Designing a minibinder against PdxT

The target is PdxT from a Peregrinibacteria bacterium, the glutaminase subunit of pyridoxal 5'-phosphate synthase.

Target sequence: MSFRSPTTDNRSPCIGILALQGNVAEHRKALEDLHMTVREVRTPKDIEGVFALVIPGGESTVMMKLMQESGLDEAIVRRVPEGLPVLATCAGAIILSDTHLKLMDISVDRNAYGSQVDSFEAVLSVEGKDMKVTFIRAPKITRTGYGVEVLARHDGNPVIVRQNSVIATTCHPEMRGETLLHAMLLENLNT

The binder is a small protein of 63 residues, and it begins as follows: MTMDEKYLKVFLEIIEEENFDSAFEEFAWLADVNGINYEDLGVDFDELTKEEYIELYRKTFGV

Predicted starting complex, target first:
Amino acid sequence: MSFRSPTTDNRSPCIGILALQGNVAEHRKALEDLHMTVREVRTPKDIEGVFALVIPGGESTVMMKLMQESGLDEAIVRRVPEGLPVLATCAGAIILSDTHLKLMDISVDRNAYGSQVDSFEAVLSVEGKDMKVTFIRAPKITRTGYGVEVLARHDGNPVIVRQNSVIATTCHPEMRGETLLHAMLLENLNT
Amino acid sequence: MTMDEKYLKVFLEIIEEENFDSAFEEFAWLADVNGINYEDLGVDFDELTKEEYIELYRKTFGV
């Protein structure tokens, strides 16, 4: 039996937000502005029946430990290769990387320990549309593998990438009221 | 267990593992969430002992 077994639910798709750390409220608002039903995900049971998953930022080691305690790491690693669409922001990109869950072929350097410069705003061009973002102690994508599409760069570095139905960004459009990446996530629900 | 208690538990594990890079980033993230500028604490995080780190965390976040 696959994770994509048919549901008997004829309601609108339910989108999960991993509610362990990060900007849950901002991501919820973005999805609700796109008319989606939202579920906060804290256990493997909560991921059952969601049509897509948002992974907010936080601290990657803490998030991994919390996911491992609940079994969410295993549940996500099972669902994503089966086609669960994902949007990950900031530390969420680290979670997807080749040193963590290995769900996207990218390498990510976490922010330098002790750095005093940690926040700025920018406007990115994503598929011909402007998107306002905030960088907060943002990790850096240092390698993108074969099959990874770079959707935006800042100062030469990839900052938004996509592989299959998985989108990762090192910054926070949700803090600026943007919904573009969430809409792109939702485009995968019909596949 | 509350989320504050889960965060503290994981922070203690990170400190015991001497993963001070993650300890600092977690501290800074949690400070941001609570509207605390960690630079105003006047602390050299590189000089903290494990016990001092734990005490600072508990005092700063009220746990």

The site on the target combines a helical stretch, bearing T61, V62, K65, L66 and E69, with loops that supply L20, Q21, G22, R42, E59 and R137. It therefore offers nonpolar side chains, backbone groups and charges of both signs. Nothing here has been tested in an assay: the structures and all effects on binding are a model's predictions.

The starting binder meets this site with two helices. On its first helix, Y7 hydrogen bonds to the backbone of target L20, V10 and I14 lie against the target helix, K9 forms a salt bridge with target E69, and E13 and E17 pair with target K65. Its second helix brings S22, E25 and E26 up to target E59, and W29 up to target Q21 and G22. Each candidate below makes one or two replacements in the baseline, meaning the best design so far, and is compared with it. Replacements always refer to binder residues.

We begin with K6L/Y38M, which the prediction places above the starting design. On the first helix, K6 only grazes target L66, whereas L6 packs against both L66 and E69. Leucine is a natural partner for another leucine and for the carbon stem of a glutamate. Y38, in a loop, just brushes target S115 and Q116, and M38 has no lasting contact. The binder also shifts its pose, and among other changes M1 now lies against target E69 and M3 moves from target L20 to R42. The new packing at position 6 is a plausible source of the gain, but the two replacements are not tested apart. Both are carried forward into the new baseline.

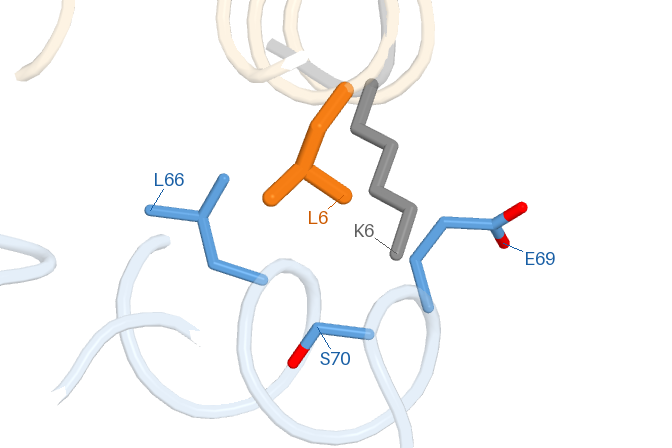
K6L near target L66, E69 and S70, with the earlier binder laid onto the new pose; in the close-ups the old side chain is gray, the new one orange and target residues blue. Only one of the repeated predictions is pictured each time, with dashes for its possible hydrogen bonds; the discussion ignores those that don't recur across predictions.

With E26D, on the second helix, predicted affinity for the target is reduced. In the baseline E26 rests against target V62. The shorter aspartate keeps that contact and adds a hydrogen bond to target Q21, but binder W29 loses its hydrogen bond to the backbone of target G22. Aspartate has the same charge as glutamate with less hydrocarbon to offer a valine, and the added polar bond apparently does not compensate.

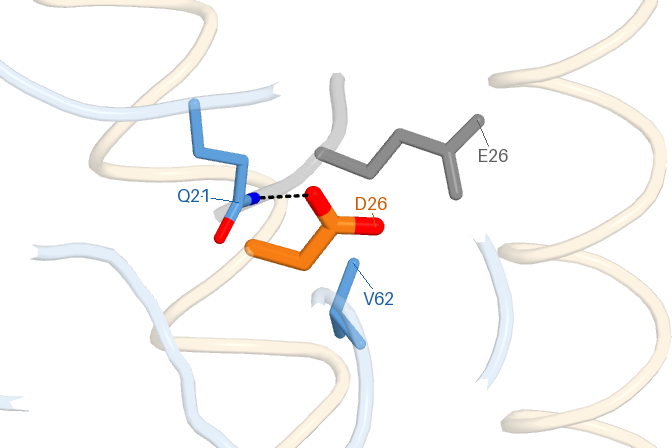
E26D with target Q21 and V62.

Modelled binding after E26Y is much weaker. Tyrosine reaches more of the target than glutamate does, touching Q21 and E59 as well as V62. Meanwhile binder W29 loses both its packing on target L20 and its bond to G22, and binder E25 sits near the like charge of target E59. A reasonable inference is that the large, rigid ring disturbs its neighbors. A side chain can gain contacts while the interface as a whole suffers.

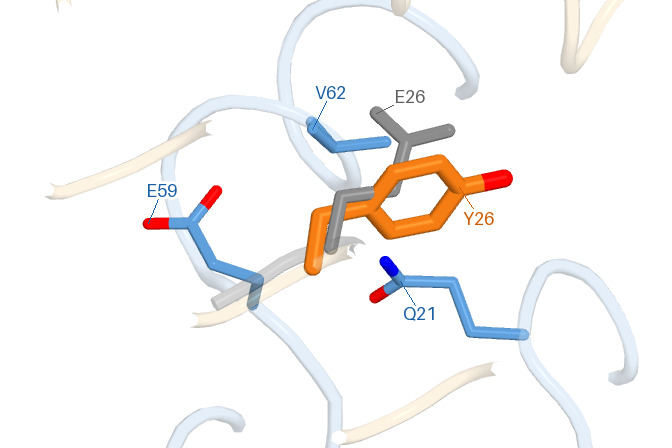
E26Y among target Q21, E59 and V62, with the earlier binder laid onto the new pose.

Where K9R/E13R is made, on the first helix, the binder's computed affinity slips. R9 preserves the salt bridge to target E69 but not the packing that lysine provides there. E13 packs against target K65 and pairs with its charge; R13 instead puts a positive charge beside that lysine and forms a bridge to E69. Exchanging attraction for repulsion at K65 is the likelier cost, though either replacement may contribute. The baseline stands.

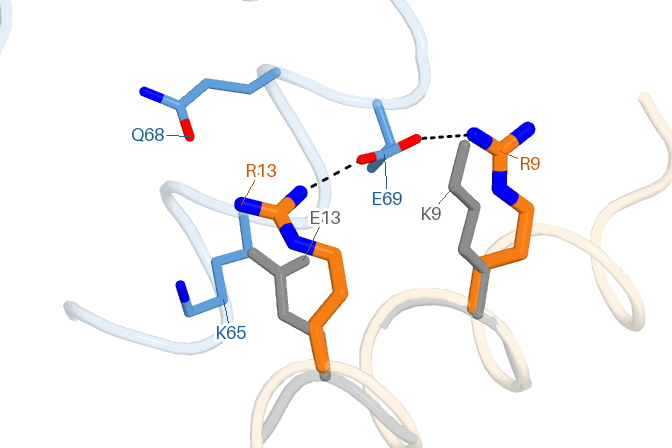
K9R/E13R with target K65, Q68 and E69.

The binder with M3I/W29I should bind the target less avidly than the baseline. M3 lies against target R42, while I3 finds no stable partner. W29 covers target L20, Q21 and G22 and hydrogen bonds to the G22 backbone, whereas I29 touches just Q21 and G58. Isoleucine has neither the reach of methionine nor the broad face and hydrogen bond donor of tryptophan. Both positions give something up, so we cannot assign the loss to one.

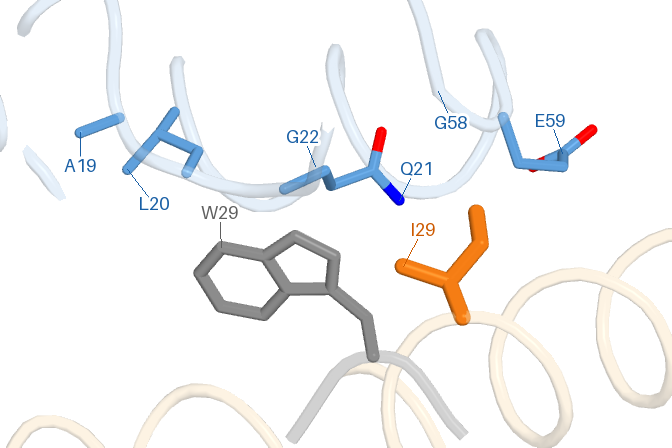
W29I with the target loop from A19 to G22, and target G58 and E59.

E13M/E25R is predicted to be strongly unfavorable for binding. Methionine at 13 abandons the salt bridge and packing with target K65 and leans on E69 instead. On the second helix, R25 packs against target E59 as E25 does, but brings its positive charge close to target R137. Binder W29 also loses its hold on target L20 and its bond to G22. The pair removes an attraction and introduces a repulsion, and either could account for much of the decline.

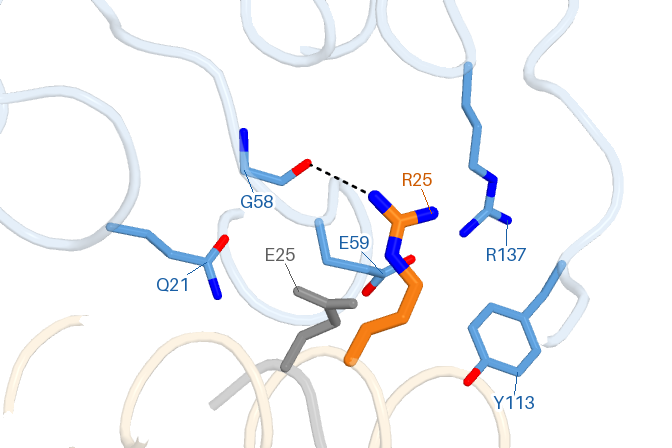
E25R with target Q21, G58, E59, Y113 and R137.

The model places M3E far below the baseline. One might expect a glutamate to pair with target R42, but E3 hardly reaches the arginine that methionine packs against. The pose shifts, and binder K9 and W29 lose their packing on target E69 and L20, respectively, although S22 gains hydrogen bonds. It seems that R42 serves here as a surface to lie against, and an opposite charge nearby does not guarantee a salt bridge.

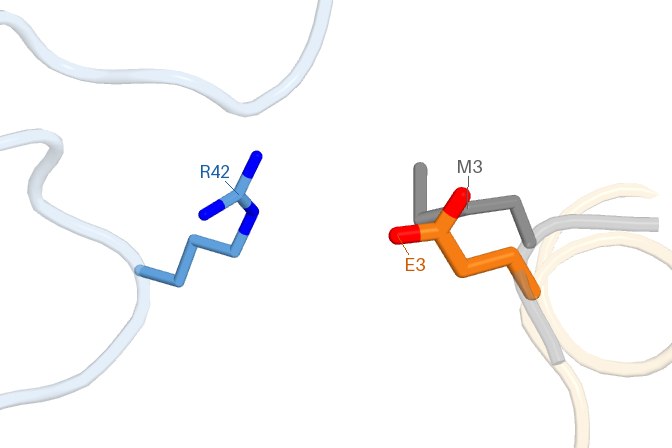
M3E and target R42, with the earlier binder laid onto the new pose.

After M3H, expected affinity is greatly reduced. Histidine packs against target R42 just as methionine does, and no other contact changes, so the contacts do not explain the drop. Perhaps a flexible, nonpolar chain fits this spot better than a polar ring.

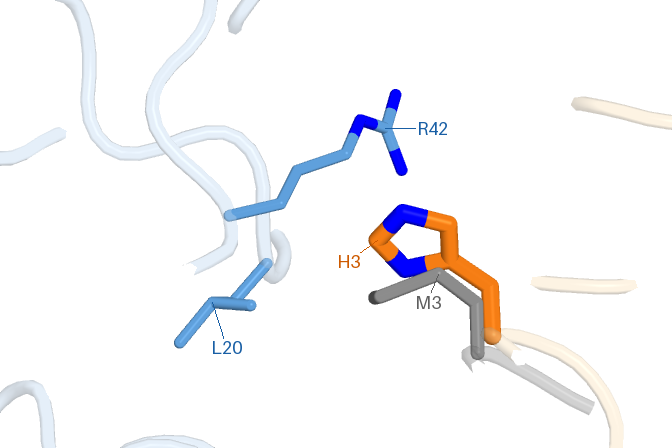
M3H with target L20 and R42.

Predicted binding after E25Q is about the same as the baseline's. Glutamine has nearly the shape of glutamate and keeps the packing on target E59, which suggests that a negative charge is not essential at 25. Binder M1 loses contact with target E69, as it does in many candidates, so that loss alone probably explains little. With no gain, the baseline keeps E25.

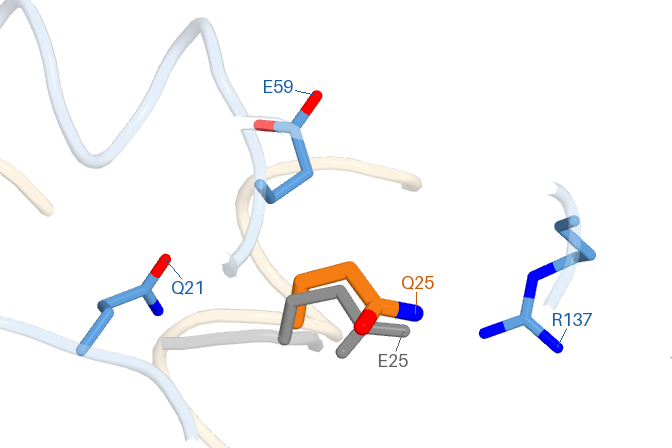
E25Q with target Q21, E59 and R137.

Where Y7D is made, modelled affinity falls steeply. Tyrosine does two jobs from the first helix, packing against target L66 and hydrogen bonding to the backbone of target L20. The short, charged aspartate does neither and makes no persistent contact. The binder moves to a different pose, gaining some contacts at target T61 and V62 while W29 leaves L20. This suggests that Y7 helps hold the whole binder in place.

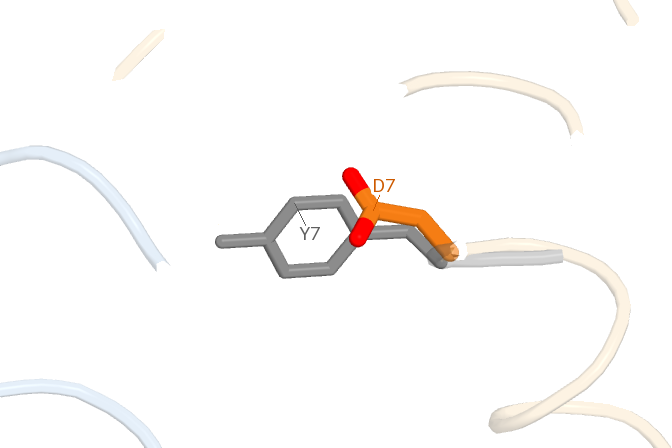
Y7D, with the earlier binder laid onto the new pose and no target residue near enough to be drawn.

The binder with E25K should bind far less avidly than the baseline. Lysine retains the packing on target E59 but, like arginine earlier, places a positive charge near target R137. This time there is no second replacement to share the blame. Since neutral glutamine is tolerated, the penalty probably comes from adding a positive charge rather than from removing a negative one.

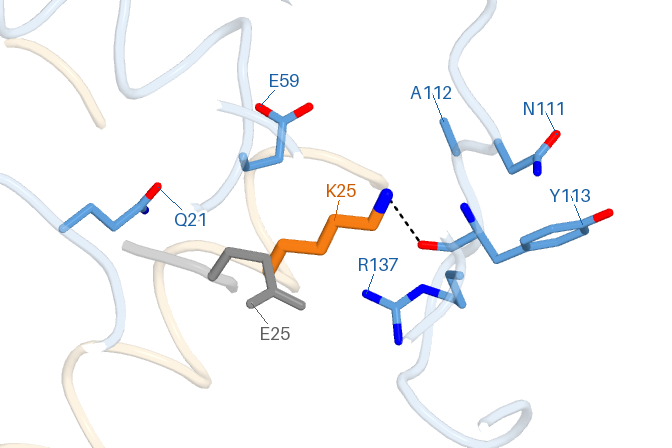
E25K with target residues including Q21, E59, Y113 and R137.

K9H/S22K is computed to be highly unfavorable for binding. In the baseline, K9 packs and pairs with target E69, and S22, on the second helix, hydrogen bonds to target E59 while sitting against T61. The model finds no reliable placement for this candidate, so we cannot describe new contacts. Histidine is shorter than lysine and mostly uncharged, and a long lysine may not fit where serine does, but both explanations are conjecture.

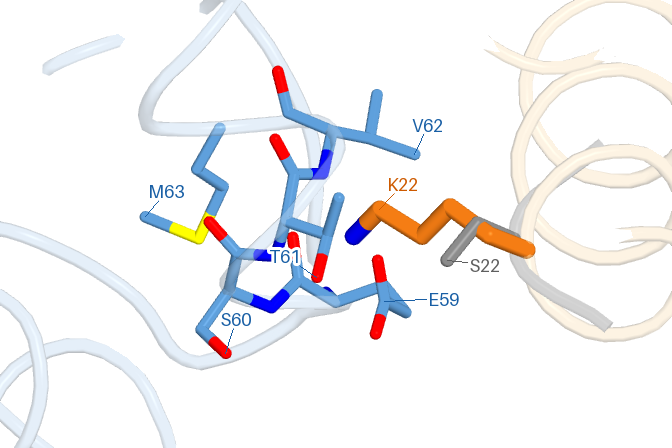
S22K beside target E59 through M63, with the variant laid onto the baseline's pose.

The prediction for Y7G/K9N puts it far below the baseline. Glycine removes the ring that contacts target L20 and L66, and asparagine removes the charge that pairs with target E69. Neither new residue stays in touch with the target. The pose shifts, and binder W29 loses its L20 packing and G22 bond. The result resembles that of Y7D, although the change at position 9 may add to the cost.

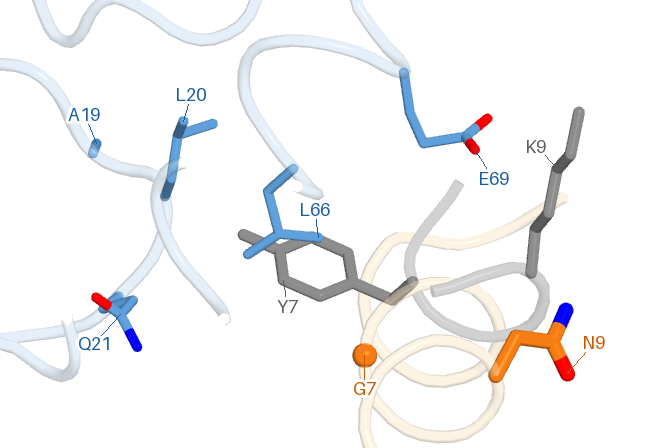
Y7G/K9N with target A19, L20, Q21, L66 and E69.

With Y7F, computed affinity is reduced. Phenylalanine keeps the ring, which packs against target L66 and L20, but lacks the hydroxyl that bonds to the L20 backbone. The decline is smaller than with aspartate. Together these candidates suggest that the ring does much of the work at position 7 and that the hydrogen bond adds to it.

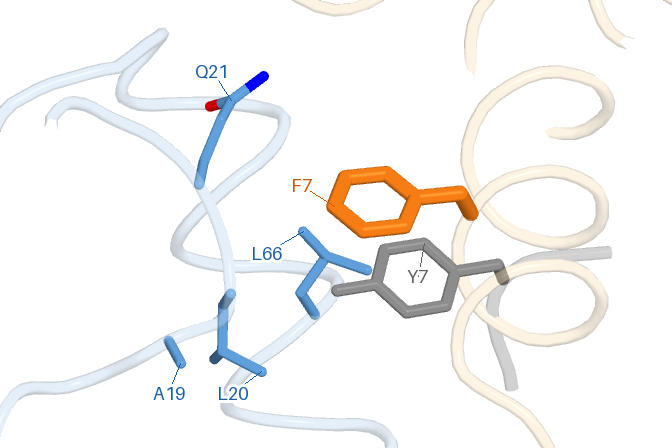
Y7F with target A19, L20, Q21 and L66.

Binding after E26L is predicted to be stronger. Leucine rests against target V62, as glutamate does, and no contacts are gained or lost elsewhere. The improvement presumably lies in the chemistry of that contact: a nonpolar side chain now faces the valine, without the charge of glutamate or aspartate or the bulk of tyrosine. This replacement is kept.

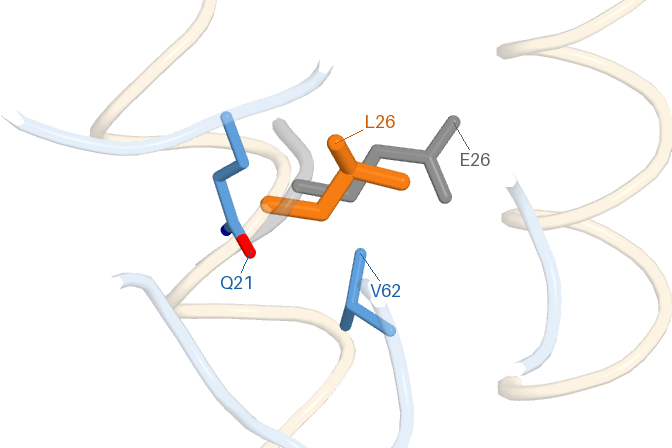
E26L with target Q21 and V62.

The best design overall is thus K6L/E26L/Y38M, which is predicted to bind far better than the start and has a confidently modelled interface.

Final sequence: MTMDELYLKVFLEIIEEENFDSAFELFAWLADVNGINMEDLGVDFDELTKEEYIELYRKTFGV

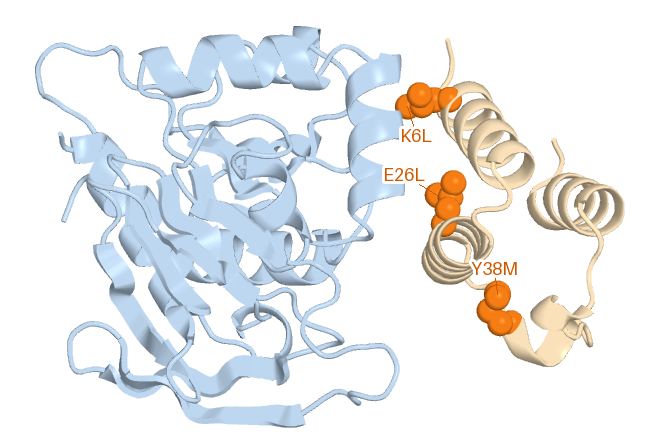
The final complex, with the target in pale blue, the binder in pale orange and the side chains that differ from the start as orange spheres.

The predictions favor a binder that covers this target's nonpolar patch with side chains of moderate size: leucine at 26 against target V62 and, less certainly, leucine at 6 against L66, supported by binder V10 and I14. They favor tyrosine at 7, with both ring and hydroxyl, and methionine at 3 against target R42. Tryptophan at 29 also appears worth keeping for its packing and backbone bond on the target's L20 to G22 loop, though it is only replaced as part of a pair.

Around this patch, the predictions favor complementary charges: lysine at 9 for target E69, and glutamates at 13 and 17 for target K65, with serine at 22 bonding to target E59. These preferences rest on paired replacements or modelled contacts alone. Position 25 accepts glutamine or glutamate, and the glutamate pairs with target R137 in the final model. The choices to avoid are a positive charge facing target R137 and probably K65, an acid or a bulky ring at 26, a polar residue at 3, and loss of the aromatic ring at 7.